Scientist: How does an antibody grip a helical surface where greasy methionine, valine and isoleucine side chains lie among charges and amides? That is the problem posed by this DUF732 domain-containing protein from an unclassified Nyceiraevirus.

The target sequence is: MTACSSESEPVATTTVTESAAPSTWSSAAQDQTFLAQVELIDEFSSTSRASKIDMGRNVCVGYEQGKQMGVLQILIEEYNADAAASFMHAATSVYCPEHLR

The starting antibody Fv is: VH: EVKLVESGGGLVQPGGSLKLSCATSGFTVSDYYMYWVRQNSEKRLEWVAFIWSGGGPKFYADIVKGRFTISRDNAKNTLYLQMSRLKSEDTAMYYCTRSRYDTVGGKDFYTGLDDWGQGTLVTVSA VL: DIQMTQTTSSLSASLGDRVTISCRASQDVSKFLNWYQQKPDGTVKLLIFYASKLQSGVPSRFSGSGSGTDYSLTISNLEQEDIATYFCQQDYLPPYTFGGGTKLEIL

Here is the predicted structure of the unmutated complex.
Amino acid sequence: MTACSSESEPVATTTVTESAAPSTWSSAAQDQTFLAQVELIDEFSSTSRASKIDMGRNVCVGYEQGKQMGVLQILIEEYNADAAASFMHAATSVYCPEHLR
Amino acid sequence: EVKLVESGGGLVQPGGSLKLSCATSGFTVSDYYMYWVRQNSEKRLEWVAFIWSGGGPKFYADIVKGRFTISRDNAKNTLYLQMSRLKSEDTAMYYCTRSRYDTVGGKDFYTGLDDWGQGTLVTVSA
Amino acid sequence: DIQMTQTTSSLSASLGDRVTISCRASQDVSKFLNWYQQKPDGTVKLLIFYASKLQSGVPSRFSGSGSGTDYSLTISNLEQEDIATYFCQQDYLPPYTFGGGTKLEIL
Repeated sequence: MTACSSESEPVATTTVTESAAPSTWSSAAQDQTFLAQVELIDEFSSTSRASKIDMGRNVCVGYEQGKQMGVLQILIEEYNADAAASFMHAATSVYCPEHLR
Repeated sequence: EVKLVESGGGLVQPGGSLKLSCATSGFTVSDYYMYWVRQNSEKRLEWVAFIWSGGGPKFYADIVKGRFTISRDNAKNTLYLQMSRLKSEDTAMYYCTRSRYDTVGGKDFYTGLDDWGQGTLVTVSA
Repeated sequence: DIQMTQTTSSLSASLGDRVTISCRASQDVSKFLNWYQQKPDGTVKLLIFYASKLQSGVPSRFSGSGSGTDYSLTISNLEQEDIATYFCQQDYLPPYTFGGGTKLEIL
């Protein structure tokens, strides 16, 4: 086992807004962050991780098209209003933060 | 080549049950929302149900809610419609169809129902 | 539910004509309006989505327009293969309802 710690990556002066730009994150990092948030919502406990990610992506396509109210109505019908709102917020905050209000 | 092939239609008495299947090929089914749309003898099209690409959220027309169940098996490339407590008003040609978002002019859009099967006939008659 | 109305149920025209088929929604559907062609053999094809976007493989003589509650499909230079029934559909809010259809016959 080699504990080589020489990442020559400049440990830069990261005093700027590094953690507020999820668009610079890898897709896998976004997915992990999203899943951590939606796993707190009991109504989605039987939904697979792959399905949660797919659903989160579809929320953002809905926002891009102006169909977010239709997406919300579908989620309310399947789950309930509180779970749907929490899911929508998690998806927008991770995948499409430009649509947060 | 995209194909959607419905089966399982037939003649059934009121109160009976049928299970429709839609076999798909030529596309990655997990990328698509899947739908059942029916057309009655007066040629009116009615949206029946749809299911999200991952199989989670489902939505039903009010007139079939509680009687019909949509489901999908992405590993088998198959969509299903379980119909129970059938009524004469359910007599129709049942179409399997799909949609997804796509890039058009550099924008992502949910498309319309961009491919349809040939339909399977359900007749509910005493 | 959003109601979709096609007032004209049947329309006759000649080869080479320009025809316009109208569709009205009971509320604003924000251009989430699609057009379908159903041939006499029952085959259904998407022509137009998002009010005016032409589906891949559809001839450019088909065009769509409209906003709010009022939409139309225009077929220019009518051809024999355009004998069909044309349906509008909103996909703004579920349930995604269809119009009653307009049957086009060519004299």

Colleague: It has to cover the nonpolar patches without stranding polar groups. All structures and binding changes here are a model's predictions, not measurements. Numbering is sequential along each chain, with H: for heavy, L: for light and no prefix for the target.

Scientist: Taking the starting design as the reference, what does H:Tyr33His/Ser53Asn/Gly54Leu do?

Colleague: It gives a predicted gain and becomes the reference. In CDR-H1, H:His33 only grazes Asn58, which the tyrosine hydrogen-bonded. In CDR-H2, H:Asn53 keeps serine's hydrogen bond to Asp54, while H:Leu54 trades glycine's backbone bonds to Ser51 and Asp54 for packing against Asp54. The added surface may help, but no substitution is tested alone.

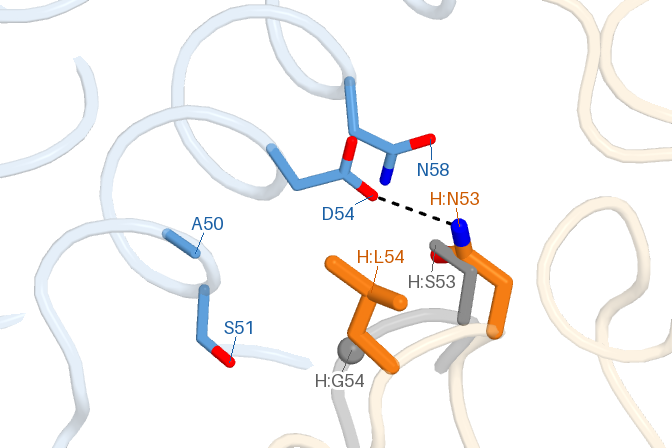
H:Gly54Leu and H:Ser53Asn near Ser51, Asp54 and Asn58, with old side chains gray, new ones orange and target residues blue. Only one of the repeated predictions is pictured each time, with dashes for its possible hydrogen bonds; some don't hold up in repeat predictions, and the text doesn't count them.

Scientist: What about L:Asp91Glu/Pro94Thr in CDR-L3?

Colleague: A large predicted loss, with no reliable placement of the antibody. In the reference, the L:Asp91 backbone hydrogen-bonds to Lys67, and L:Pro94 rests against Gly70 and Gln73. Lengthening the acid or removing proline's rigid ring could disturb that fit.

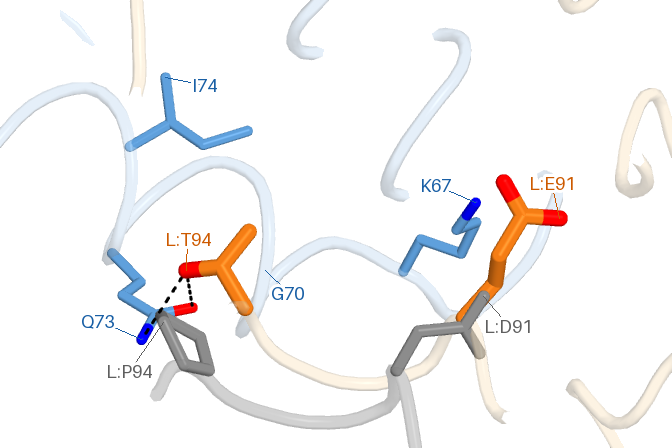
L:Pro94Thr and L:Asp91Glu with Lys67, Gly70, Gln73 and Ile74.

Scientist: And H:Trp52Phe/Leu54Gly in CDR-H2?

Colleague: The predicted effect is strongly negative, and the binding mode becomes uncertain. H:Trp52 spans Met55, Asn58, Val71 and Ile74, a mostly nonpolar patch that a smaller ring may underfill. Glycine also removes the side chain lying against Asp54.

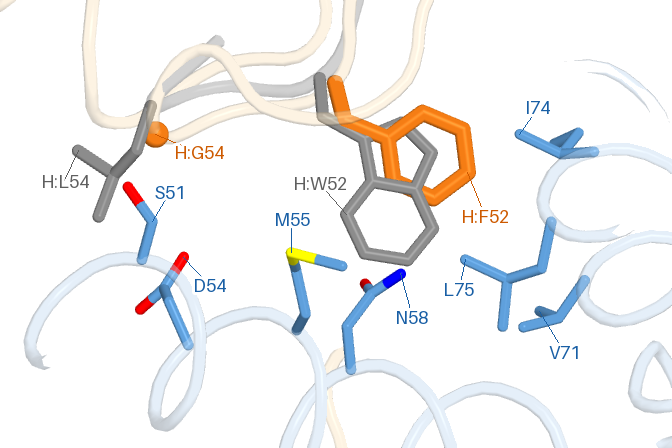
H:Trp52Phe/Leu54Gly laid onto the reference pose, near Asp54, Met55, Val71 and Ile74.

Scientist: How does L:Asp91Asn/Tyr96Phe fare in CDR-L3?

Colleague: It brings a large predicted loss, without a dependable pose. The substitutions remove a negative charge near Lys67 and the hydroxyl of L:Tyr96, which only brushes Ile74. The charge could matter, though the reference bond to Lys67 comes from the backbone.

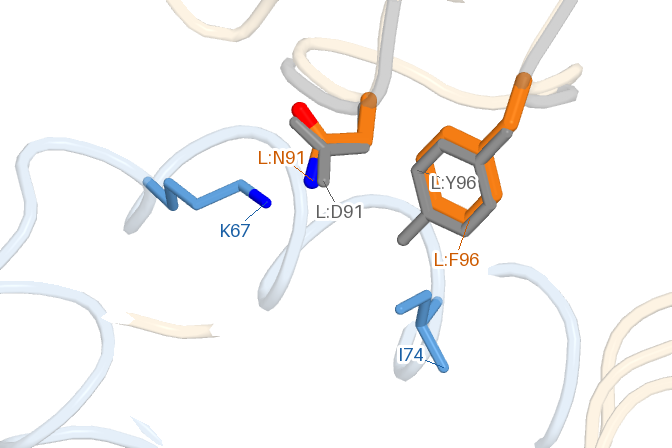
L:Asp91Asn/Tyr96Phe overlaid on the reference pose, with Lys67 and Ile74.

Scientist: What of H:Gly56Ser with L:Tyr96Leu?

Colleague: Again the predicted loss is large and the placement unresolved. H:Gly56 in CDR-H2 hardly reaches Glu78, and L:Tyr96 hardly reaches Ile74, so direct contacts don't explain it.

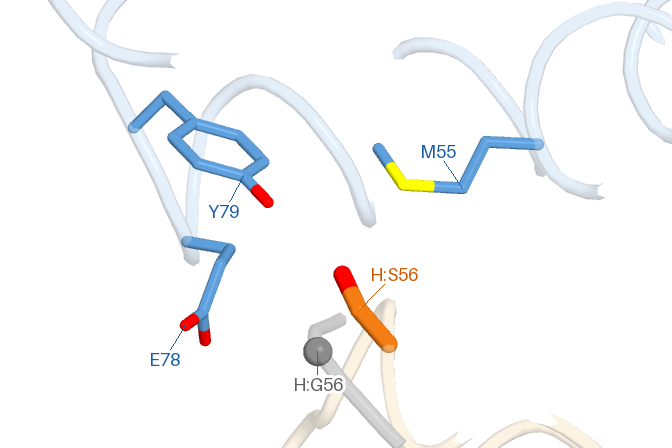
H:Gly56Ser laid onto the reference pose, near Met55, Glu78 and Tyr79.

Scientist: Suppose we combine H:Trp52Leu/Gly105Ala with L:Pro94Tyr.

Colleague: The predicted effect is sharply negative, leaving no trustworthy complex. Leucine offers the Met55 patch less surface than tryptophan, and tyrosine may crowd Gly70 and Gln73 where proline fits. H:Gly105, in CDR-H3, has no stable target contact to lose.

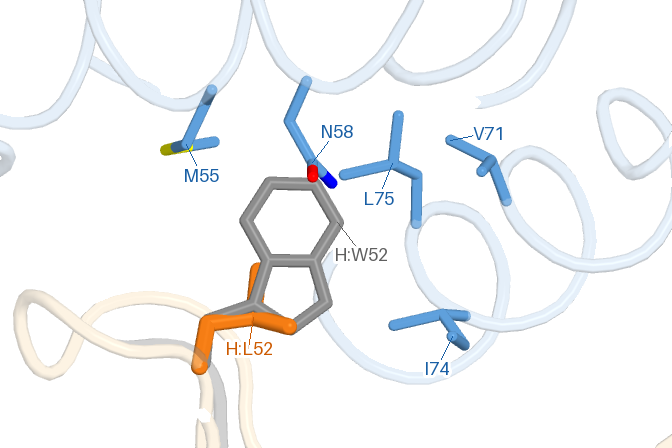
H:Trp52Leu superimposed on the reference pose, with Met55, Asn58, Val71, Ile74 and Leu75.

Scientist: What happens with H:Pro57Thr/Asp108Tyr?

Colleague: That is a predicted loss. In CDR-H2, proline lies against Met55 and Leu75, whereas threonine meets Ile74 and Leu75. In CDR-H3, the aspartate skims Gln65, while tyrosine reaches Thr14 and Val61. The pose shifts, and the H:Gly56 backbone gains a hydrogen bond to Tyr79, but the new contacts apparently don't compensate for the altered fit.

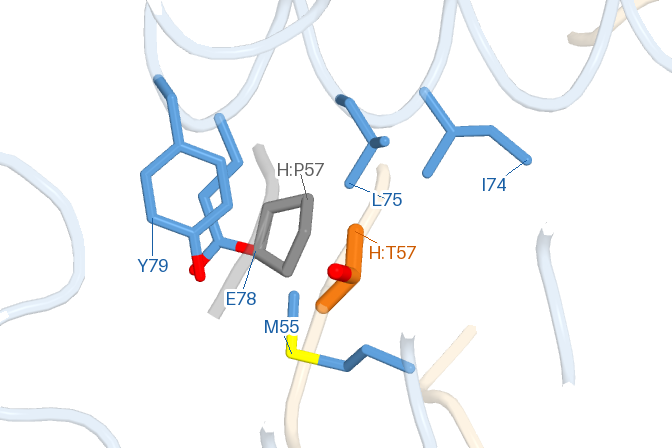
H:Pro57Thr among Met55, Ile74, Leu75, Glu78 and Tyr79.

Scientist: And H:Trp52Arg/Lys58Arg, both in CDR-H2?

Colleague: A large predicted loss follows, with no settled pose. Arginine at H:52 would put a charge against the largely nonpolar patch, which is probably costly. H:Lys58 binds Glu78 through its backbone, a bond arginine could in principle retain.

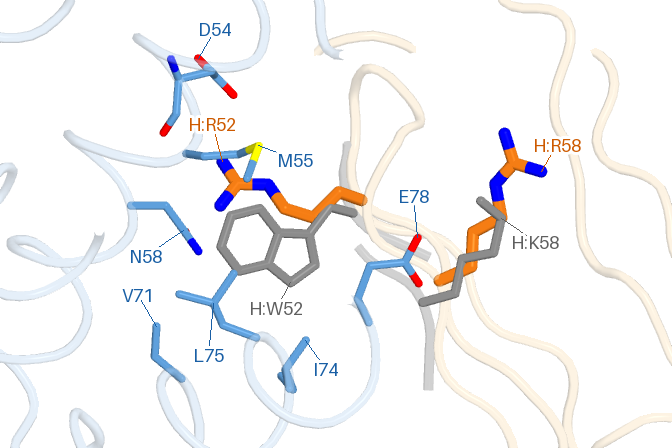
H:Trp52Arg/Lys58Arg laid onto the reference pose, near Met55, Val71, Ile74 and Glu78.

Scientist: What does H:Tyr110Leu/Thr111Asp do in CDR-H3?

Colleague: The predicted effect is positive, making this the new reference. H:Tyr110 has a backbone bond to Gln65 and leans on Lys67; leucine instead nestles against Gln65. Neither residue at H:111 contacts the target steadily, but H:Tyr101 gains packing with Val61, so the loop may be seated better.

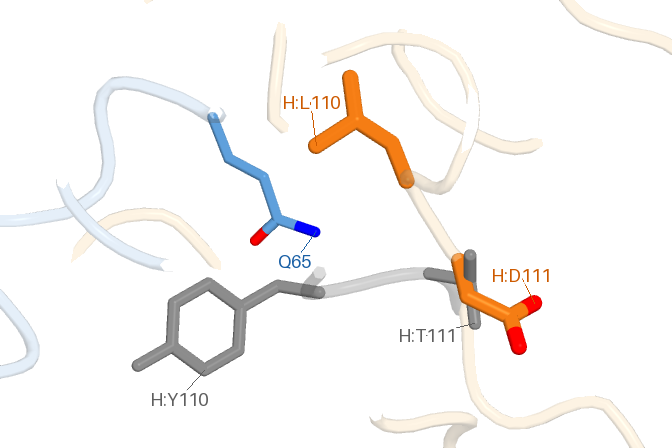
H:Tyr110Leu/Thr111Asp beside Gln65, with the old binder laid onto the new pose.

Scientist: How about H:Phe50Trp/Phe59Met/Phe109Ser?

Colleague: This trial yields a predicted loss. In CDR-H2, H:Trp50 keeps phenylalanine's contact with Ile74, but H:Met59 gives up Ile74 and retains only Glu77. In CDR-H3, H:Ser109 turns a glancing contact with Gln65 into a backbone hydrogen bond. H:Asp111 also gains a salt bridge to Lys67, and L:Pro94 a backbone bond to Gln73. Poorer coverage of Ile74 may outweigh these polar additions.

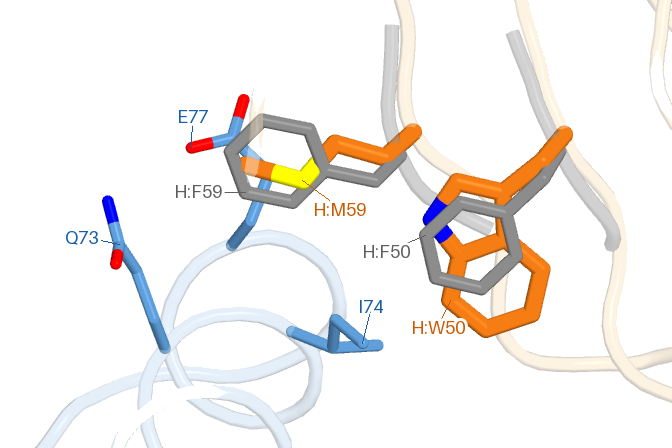
H:Phe59Met and H:Phe50Trp with Gln73, Ile74 and Glu77.

Scientist: And H:Trp52Ile with L:Phe32Thr?

Colleague: The predicted loss is large. Isoleucine keeps only Met55 from tryptophan's broad patch, while in CDR-L1 threonine keeps Lys67 but loses Gly66. The pose shifts, giving H:Leu54 contacts with Ala50 and Ser51 but breaking the H:Asn53 bond to Asn58 and CDR-H3 packing with Val61 and Gln65. The smaller side chains seem unable to hold the original orientation.

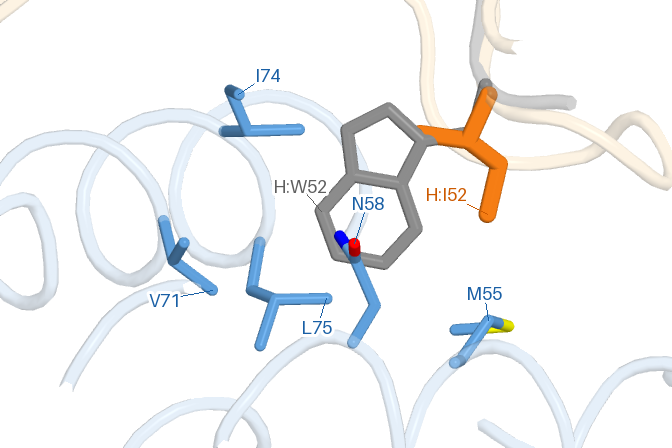
H:Trp52Ile with Met55, Asn58, Val71, Ile74 and Leu75.

Scientist: What comes of H:Pro57Asn with L:Pro94Tyr?

Colleague: A strongly negative predicted effect, with the docking left uncertain. H:Pro57 touches Met55 and Leu75, and L:Pro94 touches Gly70, Gln73 and Ile74. Replacing both rings may loosen the loops as well as spoil their packing.

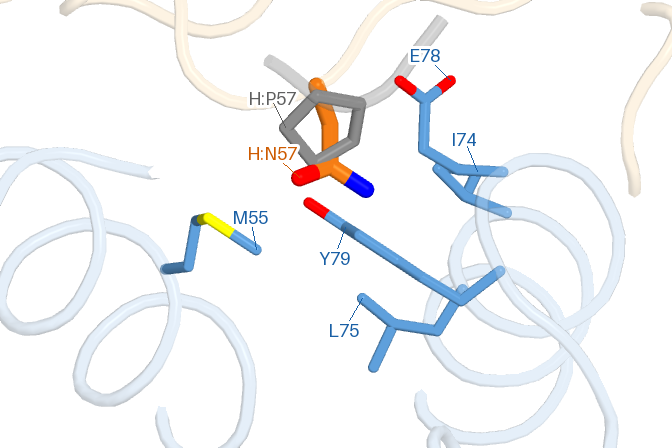
H:Pro57Asn near Met55, Ile74, Leu75, Glu78 and Tyr79.

Scientist: What about H:Gly56Thr/Tyr101Lys?

Colleague: It produces a predicted gain and becomes the reference. H:Thr56 hydrogen-bonds to Tyr79, where glycine merely skirted Glu78. In CDR-H3, H:Tyr101 hydrogen-bonds to Asn58 and the Asp54 backbone and covers Val61; lysine exchanges these for a salt bridge to Asp54. H:Pro57 gains Ile74 and Glu78, although H:Trp52 loses Ile74, H:His33 a hydrogen bond to Asn58 and H:Lys58 a salt bridge to Glu78. Either new polar pairing could drive the gain.

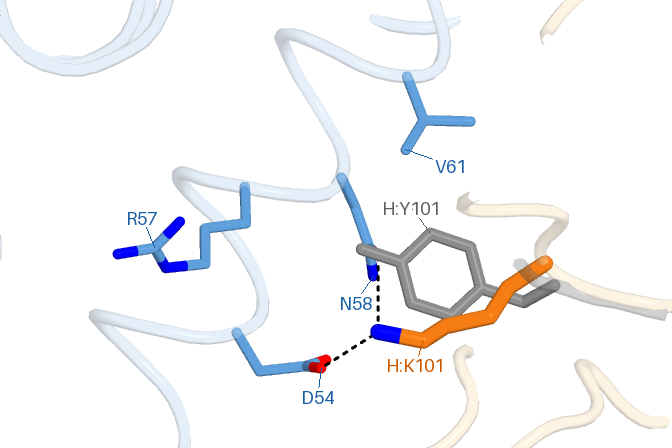
H:Tyr101Lys with Asp54, Arg57, Asn58 and Val61.

Scientist: And H:Phe59Tyr with L:Phe32Tyr?

Colleague: Predicted binding is essentially unchanged, so the reference stays. H:Tyr59 retains Ile74 and Glu77 and adds a hydrogen bond to Gln73. L:Tyr32 keeps Lys67, leaves Gly66 and bonds to the Gln65 backbone. However, L:Asp91 loses a salt bridge to Lys67, which may offset the new bonds.

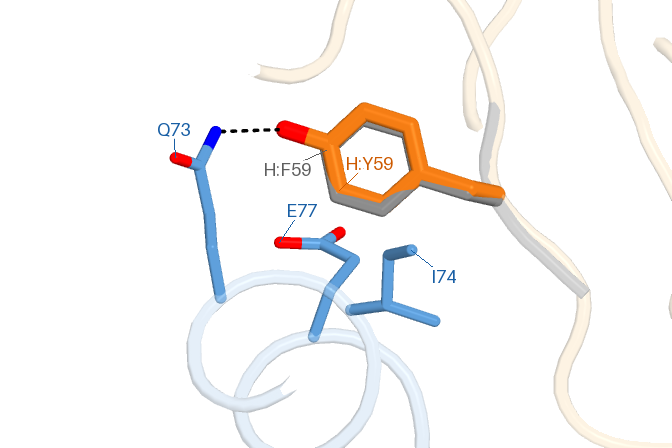
H:Phe59Tyr with Gln73, Ile74 and Glu77.

Scientist: How does H:Leu54Tyr/Phe59Gln compare?

Colleague: Its predicted effect is negative. H:Tyr54 extends leucine's contact with Asp54 to Ala50 and Ser51. H:Gln59 hydrogen-bonds to Glu77 but gives up the ring's packing against Ile74 and Glu77. As with methionine, uncovering Ile74 is a plausible cost.

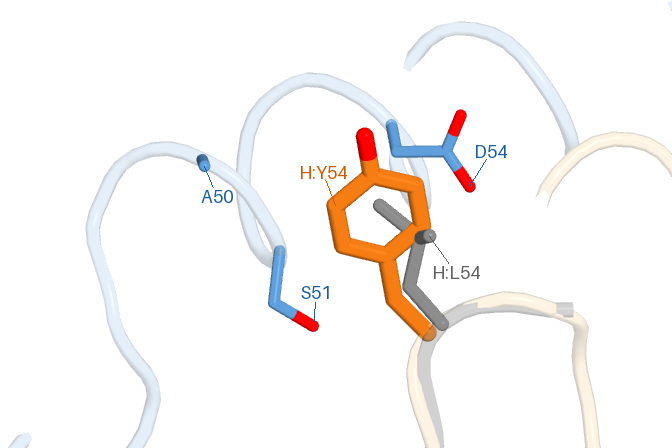
H:Leu54Tyr with Ala50, Ser51 and Asp54.

Scientist: Which design comes out best overall?

Colleague: The one carrying H:Tyr33His/Ser53Asn/Gly54Leu/Gly56Thr/Tyr101Lys/Tyr110Leu/Thr111Asp, with the light chain unchanged. It shows a large predicted gain over the start and a confidently modelled interface.

Its sequence is: VH: EVKLVESGGGLVQPGGSLKLSCATSGFTVSDYHMYWVRQNSEKRLEWVAFIWNLGTPKFYADIVKGRFTISRDNAKNTLYLQMSRLKSEDTAMYYCTRSRKDTVGGKDFLDGLDDWGQGTLVTVSA VL: DIQMTQTTSSLSASLGDRVTISCRASQDVSKFLNWYQQKPDGTVKLLIFYASKLQSGVPSRFSGSGSGTDYSLTISNLEQEDIATYFCQQDYLPPYTFGGGTKLEIL

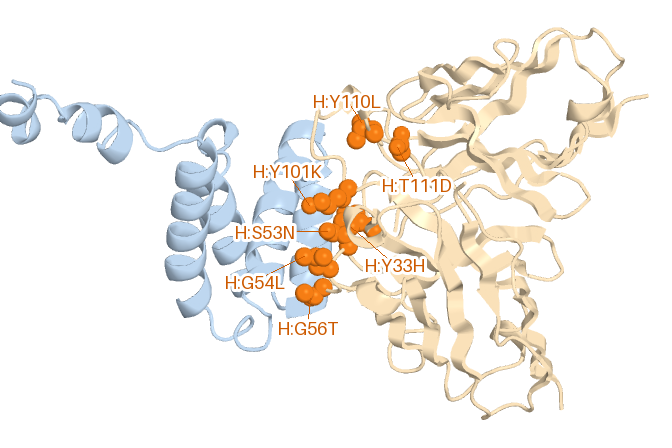
The final complex, with the target pale blue, the binder pale orange and side chains that differ from the start as orange spheres.

Scientist: So what does this target want from a binder?

Colleague: The predictions favor a broad, ring-rich center: H:Trp52 over Met55, Asn58 and Val71, aromatics at H:50 and H:59 against Ile74, and compact prolines at H:57 and L:94. Around it they favor matched polar partners: H:Asn53 for Asp54 and Asn58, H:Lys101 for Asp54, H:Thr56 for Tyr79, framework H:Lys65 for Glu77 and L:Asp91 for Lys67. Leucines at H:54 and H:110 and an aromatic at L:32 cover the edges.

They disfavor shrinking or charging H:52, replacing either proline, altering L:Asp91 or L:Tyr96, and trading coverage of Ile74 for polar contacts. Since every trial combines substitutions, each preference for a single position remains an inference.